# Side-chain swaps in a nanobody against ArpU

The target was ArpU, a putative autolysin regulatory protein, or possibly one domain of it. Its modelled binding site spanned helices and loops, with aromatic and aliphatic side chains among charged ones.

Target sequence: MQLLREVDFKQTRCNARDVLKNFRRLERMAGRSLIDIKSPIITDMPKAPKHGNKAEDAIIQMMDIEAERDAILAALMALSLISRQILYYSFCVPDSFSNYRISREVGYSERSIQRMKSEALIEFAEAYKHGRIIAYK

Starting nanobody: QVQLVESGGGLVRTGGSLRLSCAASGSTFKYFFMKWYRQAPGLQREWIATISSDGNTYYASSVEGRFTGSRENEETVYLYLNNLEPEDTAVYYCEVLDFETMKFYWGQGTQVTVSS

The two are predicted to dock like this:
Amino acid sequence: MQLLREVDFKQTRCNARDVLKNFRRLERMAGRSLIDIKSPIITDMPKAPKHGNKAEDAIIQMMDIEAERDAILAALMALSLISRQILYYSFCVPDSFSNYRISREVGYSERSIQRMKSEALIEFAEAYKHGRIIAYK
Amino acid sequence: QVQLVESGGGLVRTGGSLRLSCAASGSTFKYFFMKWYRQAPGLQREWIATISSDGNTYYASSVEGRFTGSRENEETVYLYLNNLEPEDTAVYYCEVLDFETMKFYWGQGTQVTVSS
Repeated sequence: MQLLREVDFKQTRCNARDVLKNFRRLERMAGRSLIDIKSPIITDMPKAPKHGNKAEDAIIQMMDIEAERDAILAALMALSLISRQILYYSFCVPDSFSNYRISREVGYSERSIQRMKSEALIEFAEAYKHGRIIAYK
Repeated sequence: QVQLVESGGGLVRTGGSLRLSCAASGSTFKYFFMKWYRQAPGLQREWIATISSDGNTYYASSVEGRFTGSRENEETVYLYLNNLEPEDTAVYYCEVLDFETMKFYWGQGTQVTVSS
């Protein structure tokens, strides 16, 4: 019965865009900075701060941020090479690329980019956390 | 495996210029997205420039107009640092996203020090 529910493609694409746009924030908070904080090579700074709930909460927050960043990257890995590039340039870079700039990067027309982006958003939603963001009518 | 090596850092006076390079070795990247970051002691890492695989460039407002990125080939990217100020003192890192694997690679960094 629930296997026959109709997908709301418009809402599903919106959900996918929201997840992908959050990547910029996650990368700023967790990407290279998170790796450097957790890296053993950062040991010649002053002695480690005193342990407390603040230090524990910061580590847990960084693990959650890193896990979400990895979930987005894993879902992108499930897509074709061209679809990964289109979605990354559209939503994951600091200044989102226009369709014109994307067309130059991947060698398709702007019109093709718009169609391919729309299709890739659905594929991303299907791959992301086992379809968790798929919306149904 | 891919290794990135940053070079070209050094000590320069205020108003001076440097050219940083980031060279890849190992597997050739055909589809990649290149970023420059910098980190001063005790501060968070700051994104400063992006060079796409087609050679298009994008900059943070803090460096736009002073820094210029360029792509030499599939293995080497440059960052020209002009009109340097003491606030530009940092370790500069390059980072590559390889679209075939969705993995990030980075180097050990190159130190830039700007004296007054």

Numbering runs sequentially along each chain and follows no antibody scheme. Nothing was measured in a laboratory: all structures and outcomes were computed.

At the start, the binder's CDR1 lay against target L81, Q85, Y88, Y89, V93 and F97. CDR2 gathered around target E105, while CDR3 covered R84, Y88 and a hydrophobic patch of F23, L73, L76 and M77. Each variant was made from the parent, meaning the best design up to that point, and only an improvement replaced it.

## 1. F33Y

With F33Y, predicted affinity for the target improved. This CDR1 phenylalanine had rested against target Y88, Y89, V93 and F97. Tyrosine kept all but F97 and formed no hydrogen bond to the target, so the contacts did not explain the gain. The variant became the parent.

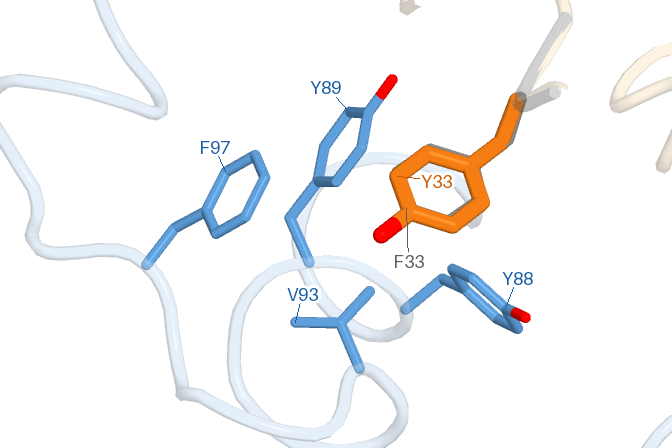
F33Y is shown with the old side chain in gray, the new one in orange, and target Y88, Y89, V93 and F97 in blue. Throughout, dashed lines are the polar contacts of just the one model drawn; the text follows the consensus of the predictions, so the two can differ.

## 2. D54K

Introduced into this parent, D54K was an improvement for predicted binding. The CDR2 aspartate had held its negative charge close to target E105. Lysine still touched that glutamate but carried the opposite charge, which probably relieved a repulsion. The new parent carried F33Y/D54K.

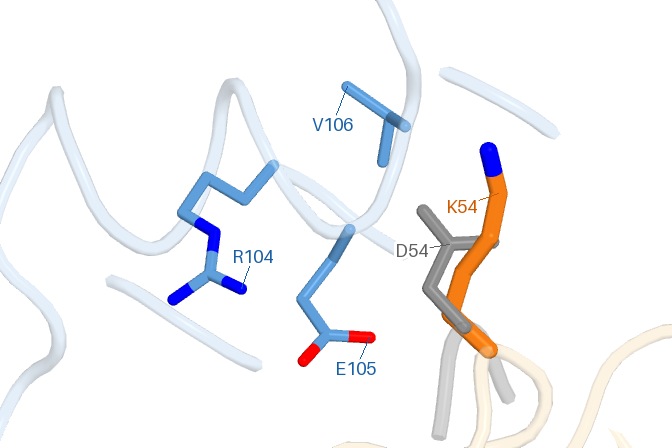
D54K is shown with target R104, E105 and V106.

## 3. S52D/F99V/F104Y

S52D/F99V/F104Y made little difference to predicted complex formation. The binder adopted a different pose, in which its residue 52 traded a hydrogen bond to target E105 for contact with P94. In CDR3, V99 kept the backbone hydrogen bond to target R84 but lost Y89. Binder Y104 left target F23 and Y88 and hydrogen-bonded to E27 and R69. Gains may have offset losses, and the parent stayed.

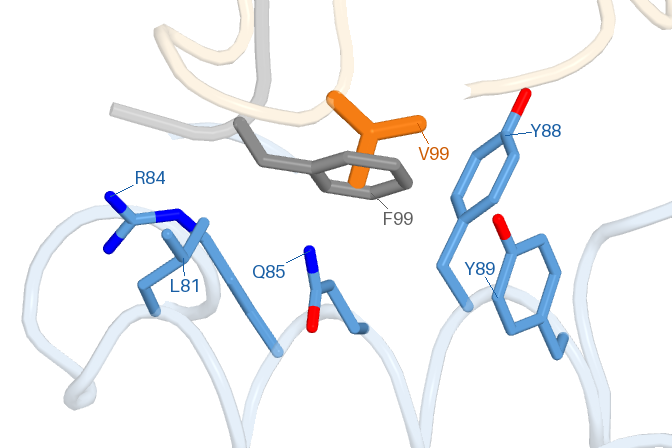
F99V is shown with target L81, R84, Q85, Y88 and Y89.

## 4. F99Y

After F99Y, computed affinity fell sharply. Binder F99 had nestled among target R84, Q85, Y88 and Y89. The variant could not be placed reliably, so its contacts were unknown. The added hydroxyl may have lacked room or a polar partner.

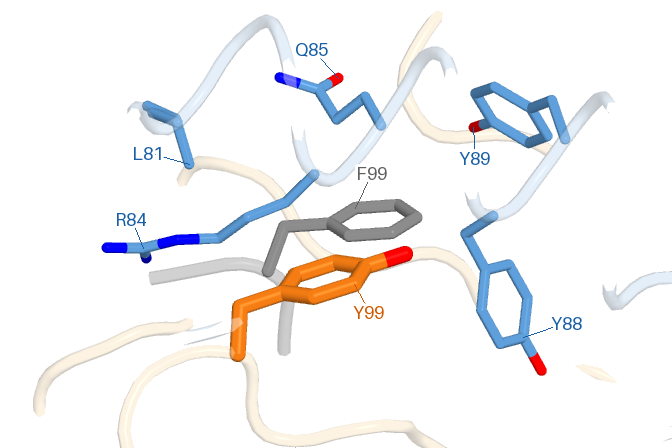
F99Y is laid onto the parent's pose beside target L81, R84, Q85, Y88 and Y89.

## 5. S52D

On its own, S52D was a setback for predicted binding. The CDR2 serine's hydrogen bond to target E105 gave way to a close approach of like charges. Binder N56 also lost its hold on E105, and binder Y58 lost target F97, suggesting that repulsion in this pose disturbed the wider loop.

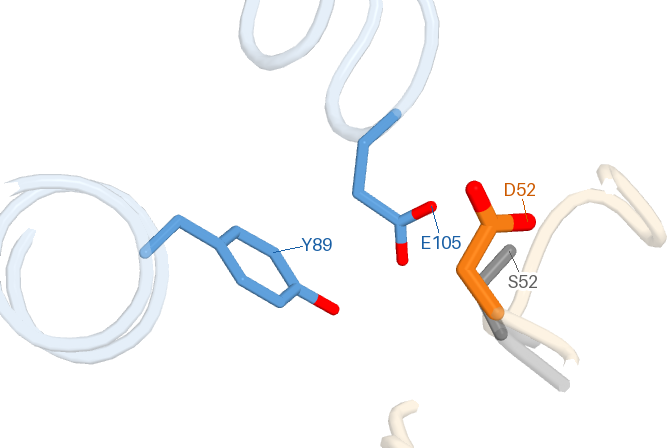
S52D is shown with target Y89 and E105.

## 6. K54Y/N56H/F104S

The predicted consequence of K54Y/N56H/F104S for complex formation was a large loss. Binder K54 and N56 had engaged target E105, while binder F104 had covered target F23, L73 and Y88. No dependable pose emerged. The swaps altered both a polar and a hydrophobic patch, and none could be blamed individually.

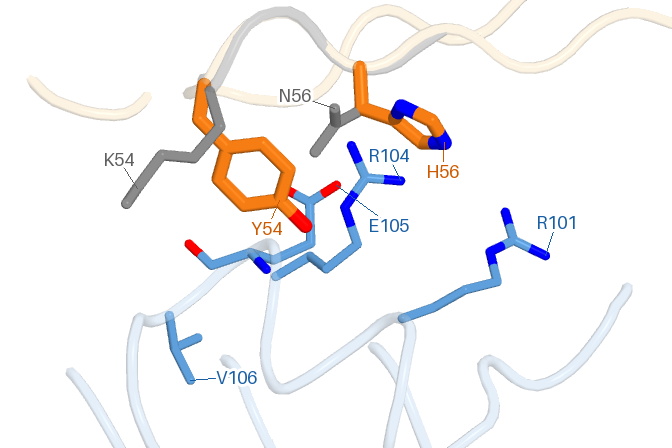
K54Y and N56H are laid onto the parent's pose near target R101, R104, E105 and V106.

## 7. Y31R/S52D/E95Y

With Y31R/S52D/E95Y, modelled affinity worsened greatly. In the parent, Y31 had touched target L81, S52 had hydrogen-bonded to target E105, and E95 had formed a salt bridge with target R32. The variant's placement was uncertain. S52D had been harmful alone, but the shares of the other swaps could not be separated.

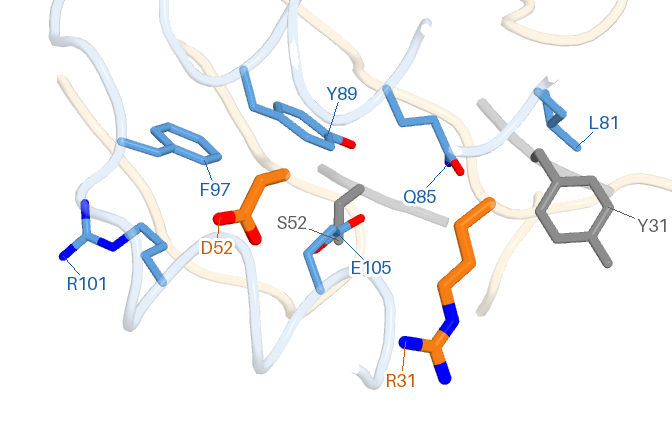
S52D and Y31R are shown with target L81, Q85, Y89, F97, R101 and E105.

## 8. N56G/Y58D/F99N

Introduced together, N56G/Y58D/F99N dealt predicted binding a severe setback. Binder N56 and Y58 had both hydrogen-bonded to target E105, with Y58 also lying against F97 and R101, and binder F99 had sat against the helix bearing target Y88. Removing two rings and a side-chain hydrogen-bond donor plausibly stripped away too much, though there was no trustworthy pose to inspect.

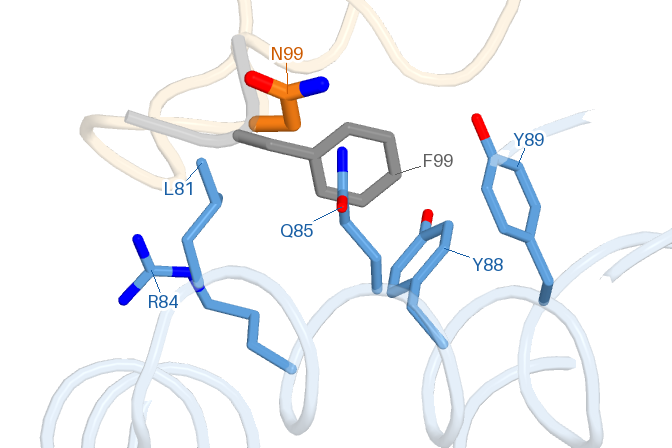
F99N is shown with target L81, R84, Q85, Y88 and Y89.

## 9. F99V

For complex formation, F99V alone meant a large predicted loss. No convincing pose was found, perhaps because valine could not span target R84, Q85, Y88 and Y89 as the ring had. The same swap had been tolerated in variant 3, but with two companions and a different pose.

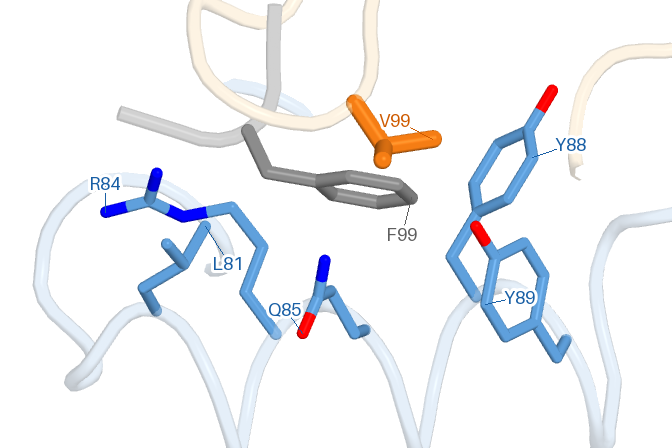
F99V is shown beside target L81, R84, Q85, Y88 and Y89.

## 10. F32P

Following F32P, expected affinity dropped steeply. This CDR1 phenylalanine had only grazed target Y89, and proline made no lasting contact. The pose moved, and a new salt bridge from binder K35 to target E27 did not make up the loss. The ring may have helped to shape the loop in this parent.

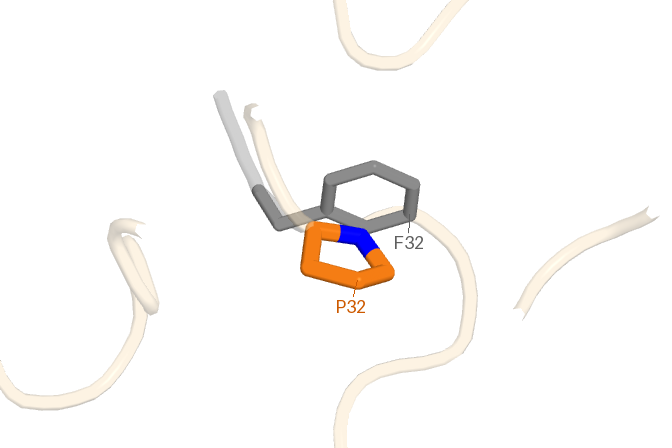
F32P is shown with no target residue near enough to draw.

## 11. L97F

Placed in the parent, L97F was a step back for predicted binding. The CDR3 leucine had touched target Y88, and phenylalanine reached L73 as well. However, binder F104 lost those same two residues, so the larger side chain apparently gained contact at its neighbour's expense.

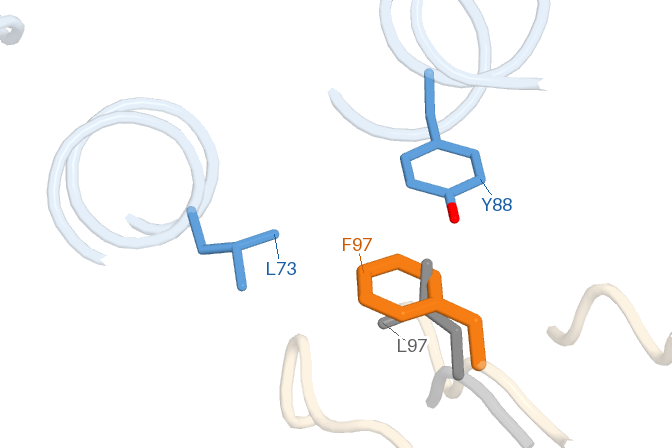
L97F is shown with target L73 and Y88.

## 12. Y58W

The computed effect of Y58W on complex formation was negligible. Tryptophan preserved this CDR2 position's packing against target F97 and R101, while the hydrogen bond to E105 disappeared and the pose shifted. That bond therefore seemed dispensable. The parent was kept.

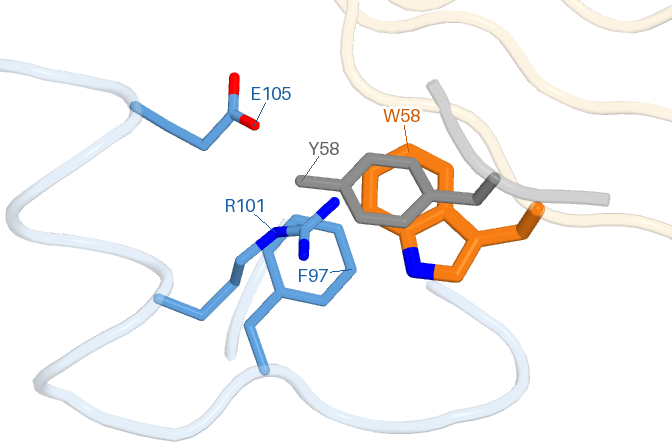
Y58W is shown with target F97, R101 and E105.

## 13. F32L

With F32L, predicted affinity became far worse. Leucine lost the ring's marginal contact with target Y89, and the binder shifted. Direct contacts did not account for so large an effect, which again suggested a structural role for F32 in this parent.

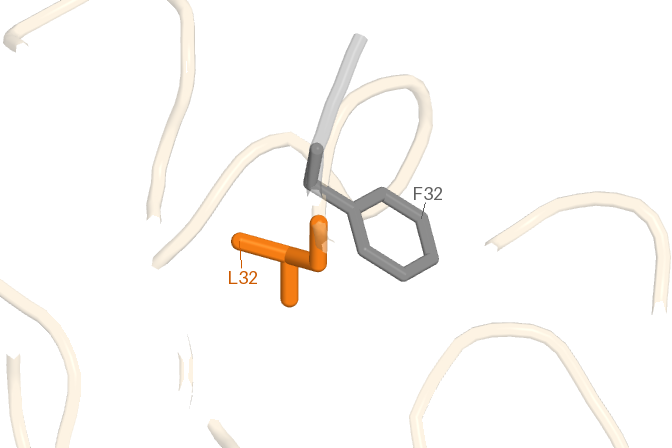
F32L is shown with no target residue within drawing distance.

## 14. S52Y

Introduced into CDR2, S52Y was a major setback for modelled binding. The small serine had hydrogen-bonded to target E105, whereas the variant had no reliable pose. Tyrosine also offers a hydroxyl, but on a bulky ring that probably could not fit the same space.

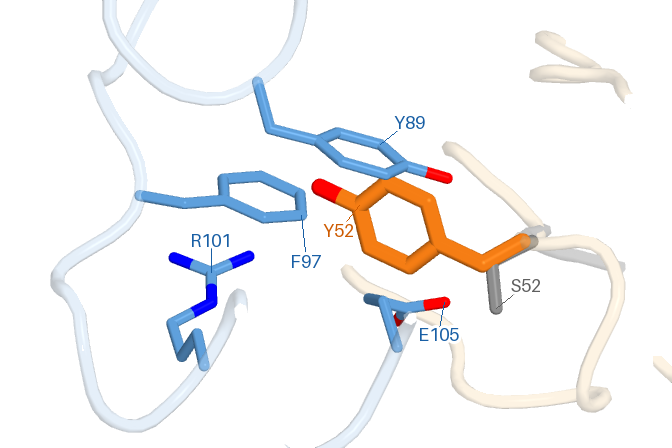
S52Y is laid onto the parent's pose near target Y89, F97, R101 and E105.

## 15. L97K

L97K brought a large loss in predicted complex formation. The binder's leucine had rested on target Y88, and the lysine variant could not be positioned with confidence. Burying a charge in these hydrophobic surroundings was a likely cost.

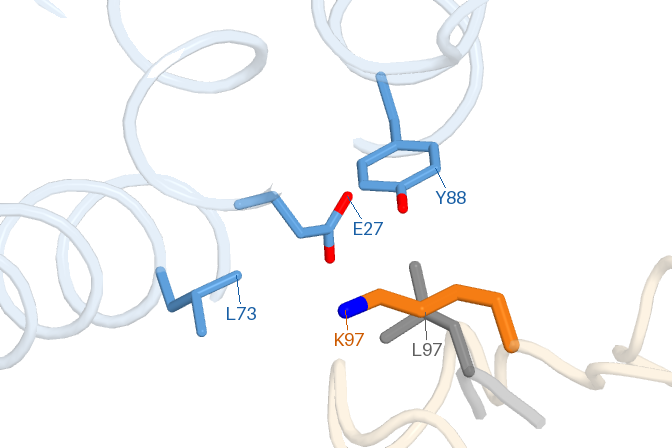
L97K is shown with target E27, L73 and Y88.

## 16. M102F

After M102F, computed affinity was much lower. The CDR3 methionine had fitted against target L76, M77 and R84. Phenylalanine kept these and added L73 and Y88, but the pose moved and binder F104 lost target F23. As with L97F, a new ring seemed to unsettle the packing nearby.

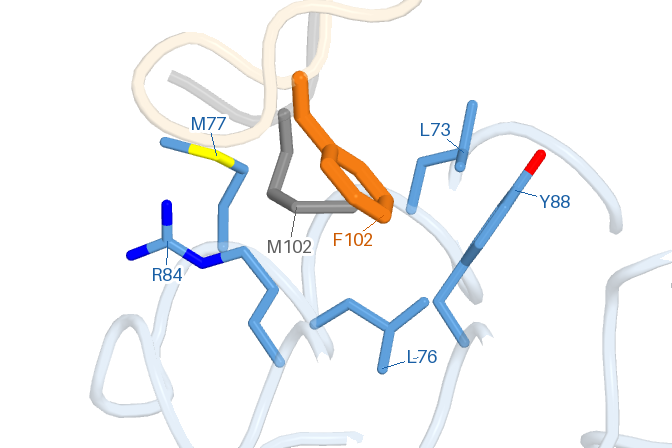
M102F is shown with target L73, L76, M77, R84 and Y88.

## 17. F32P/Y33F/Y58H

Made together, F32P/Y33F/Y58H improved predicted binding. Binder P32 had no stable target contact, and the restored F33 kept target Y88, Y89, V93 and F97. Binder H58 gave up target F97 and E105, retained R101 and hydrogen-bonded to D95. Binder K35 and W47 gained contact with target P94, and K35 also hydrogen-bonded to Y88.

A closer fit to the target's P94–D95 loop may have been responsible, but no single swap could be credited. F32P had been very harmful alone, so context mattered. This variant became the parent.

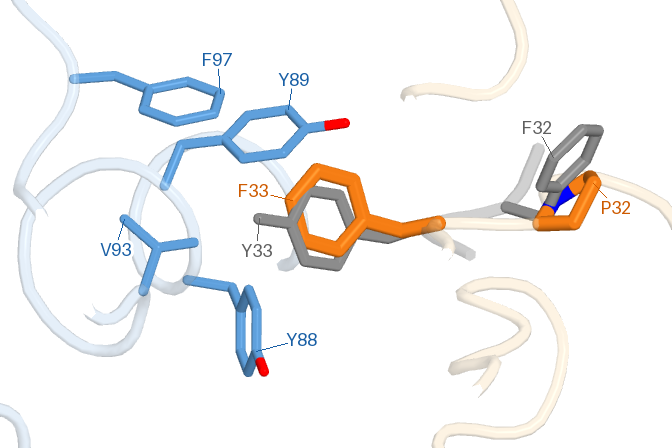
Y33F and F32P are shown with target Y88, Y89, V93 and F97.

## 18. F33Y

In the new parent, the consequence of F33Y for complex formation was a large predicted loss. Tyrosine hydrogen-bonded to target Y88 and reached P94, but left Y89 and F97. As the pose shifted, binder K35 lost target P94, and binder F104 lost target F23 and Y88. The hydroxyl that had helped the starting design apparently did not suit this arrangement, and the parent stayed.

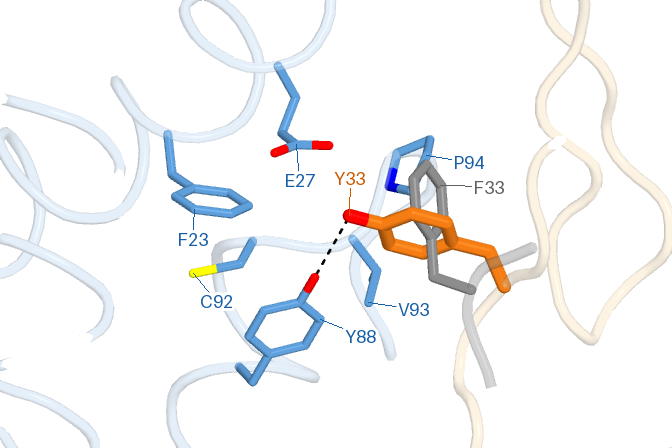
F33Y is shown with the old binder laid onto the new pose, near target F23, E27, Y88, C92, V93 and P94.

## The best design and what the predictions favored

Variant 17 was the best overall, differing from the start by F32P/D54K/Y58H. Its predicted binding was far better than the starting nanobody's, and its interface was modelled with confidence.

Final sequence: QVQLVESGGGLVRTGGSLRLSCAASGSTFKYPFMKWYRQAPGLQREWIATISSKGNTHYASSVEGRFTGSRENEETVYLYLNNLEPEDTAVYYCEVLDFETMKFYWGQGTQVTVSS

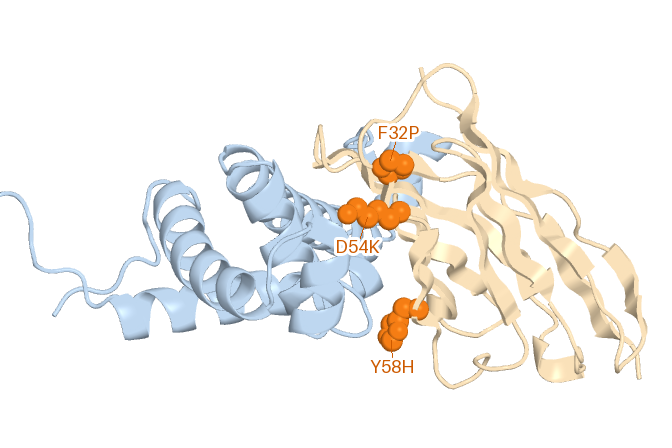
The whole final complex is shown with the target in pale blue, the binder in pale orange, and side chains that differ from the start as orange spheres.

The predictions favored hydrophobic packing around target Y88 and Y89, supplied by binder F33, L97 and F99. Binder M102 and F104 extended it over target F23, L73, L76 and M77, while binder positions 99 and 100 made backbone hydrogen bonds with target R84. Fit appeared to matter more than bulk: as single swaps, a ring at binder 97 or 102, lysine at 97, and tyrosine or valine at 99 were all disfavored.

Around target E105, the models preferred compact hydrogen-bond donors, S52 and N56, and lysine over aspartate at binder 54. In the final design, that lysine hydrogen-bonded to the backbone of target R104 and E105. Acidic side chains facing E105 were disfavored, as was a bulky tyrosine at 52. Binder position 58 accepted several aromatic rings against target R101, with histidine also reaching D95.

In CDR1, the preferences depended on the rest of the binder. Proline at 32 was favored only alongside F33 and H58, and tyrosine at 33 helped the starting design but hurt the final one. The predictions thus favored keeping P32, F33 and H58 together as a set.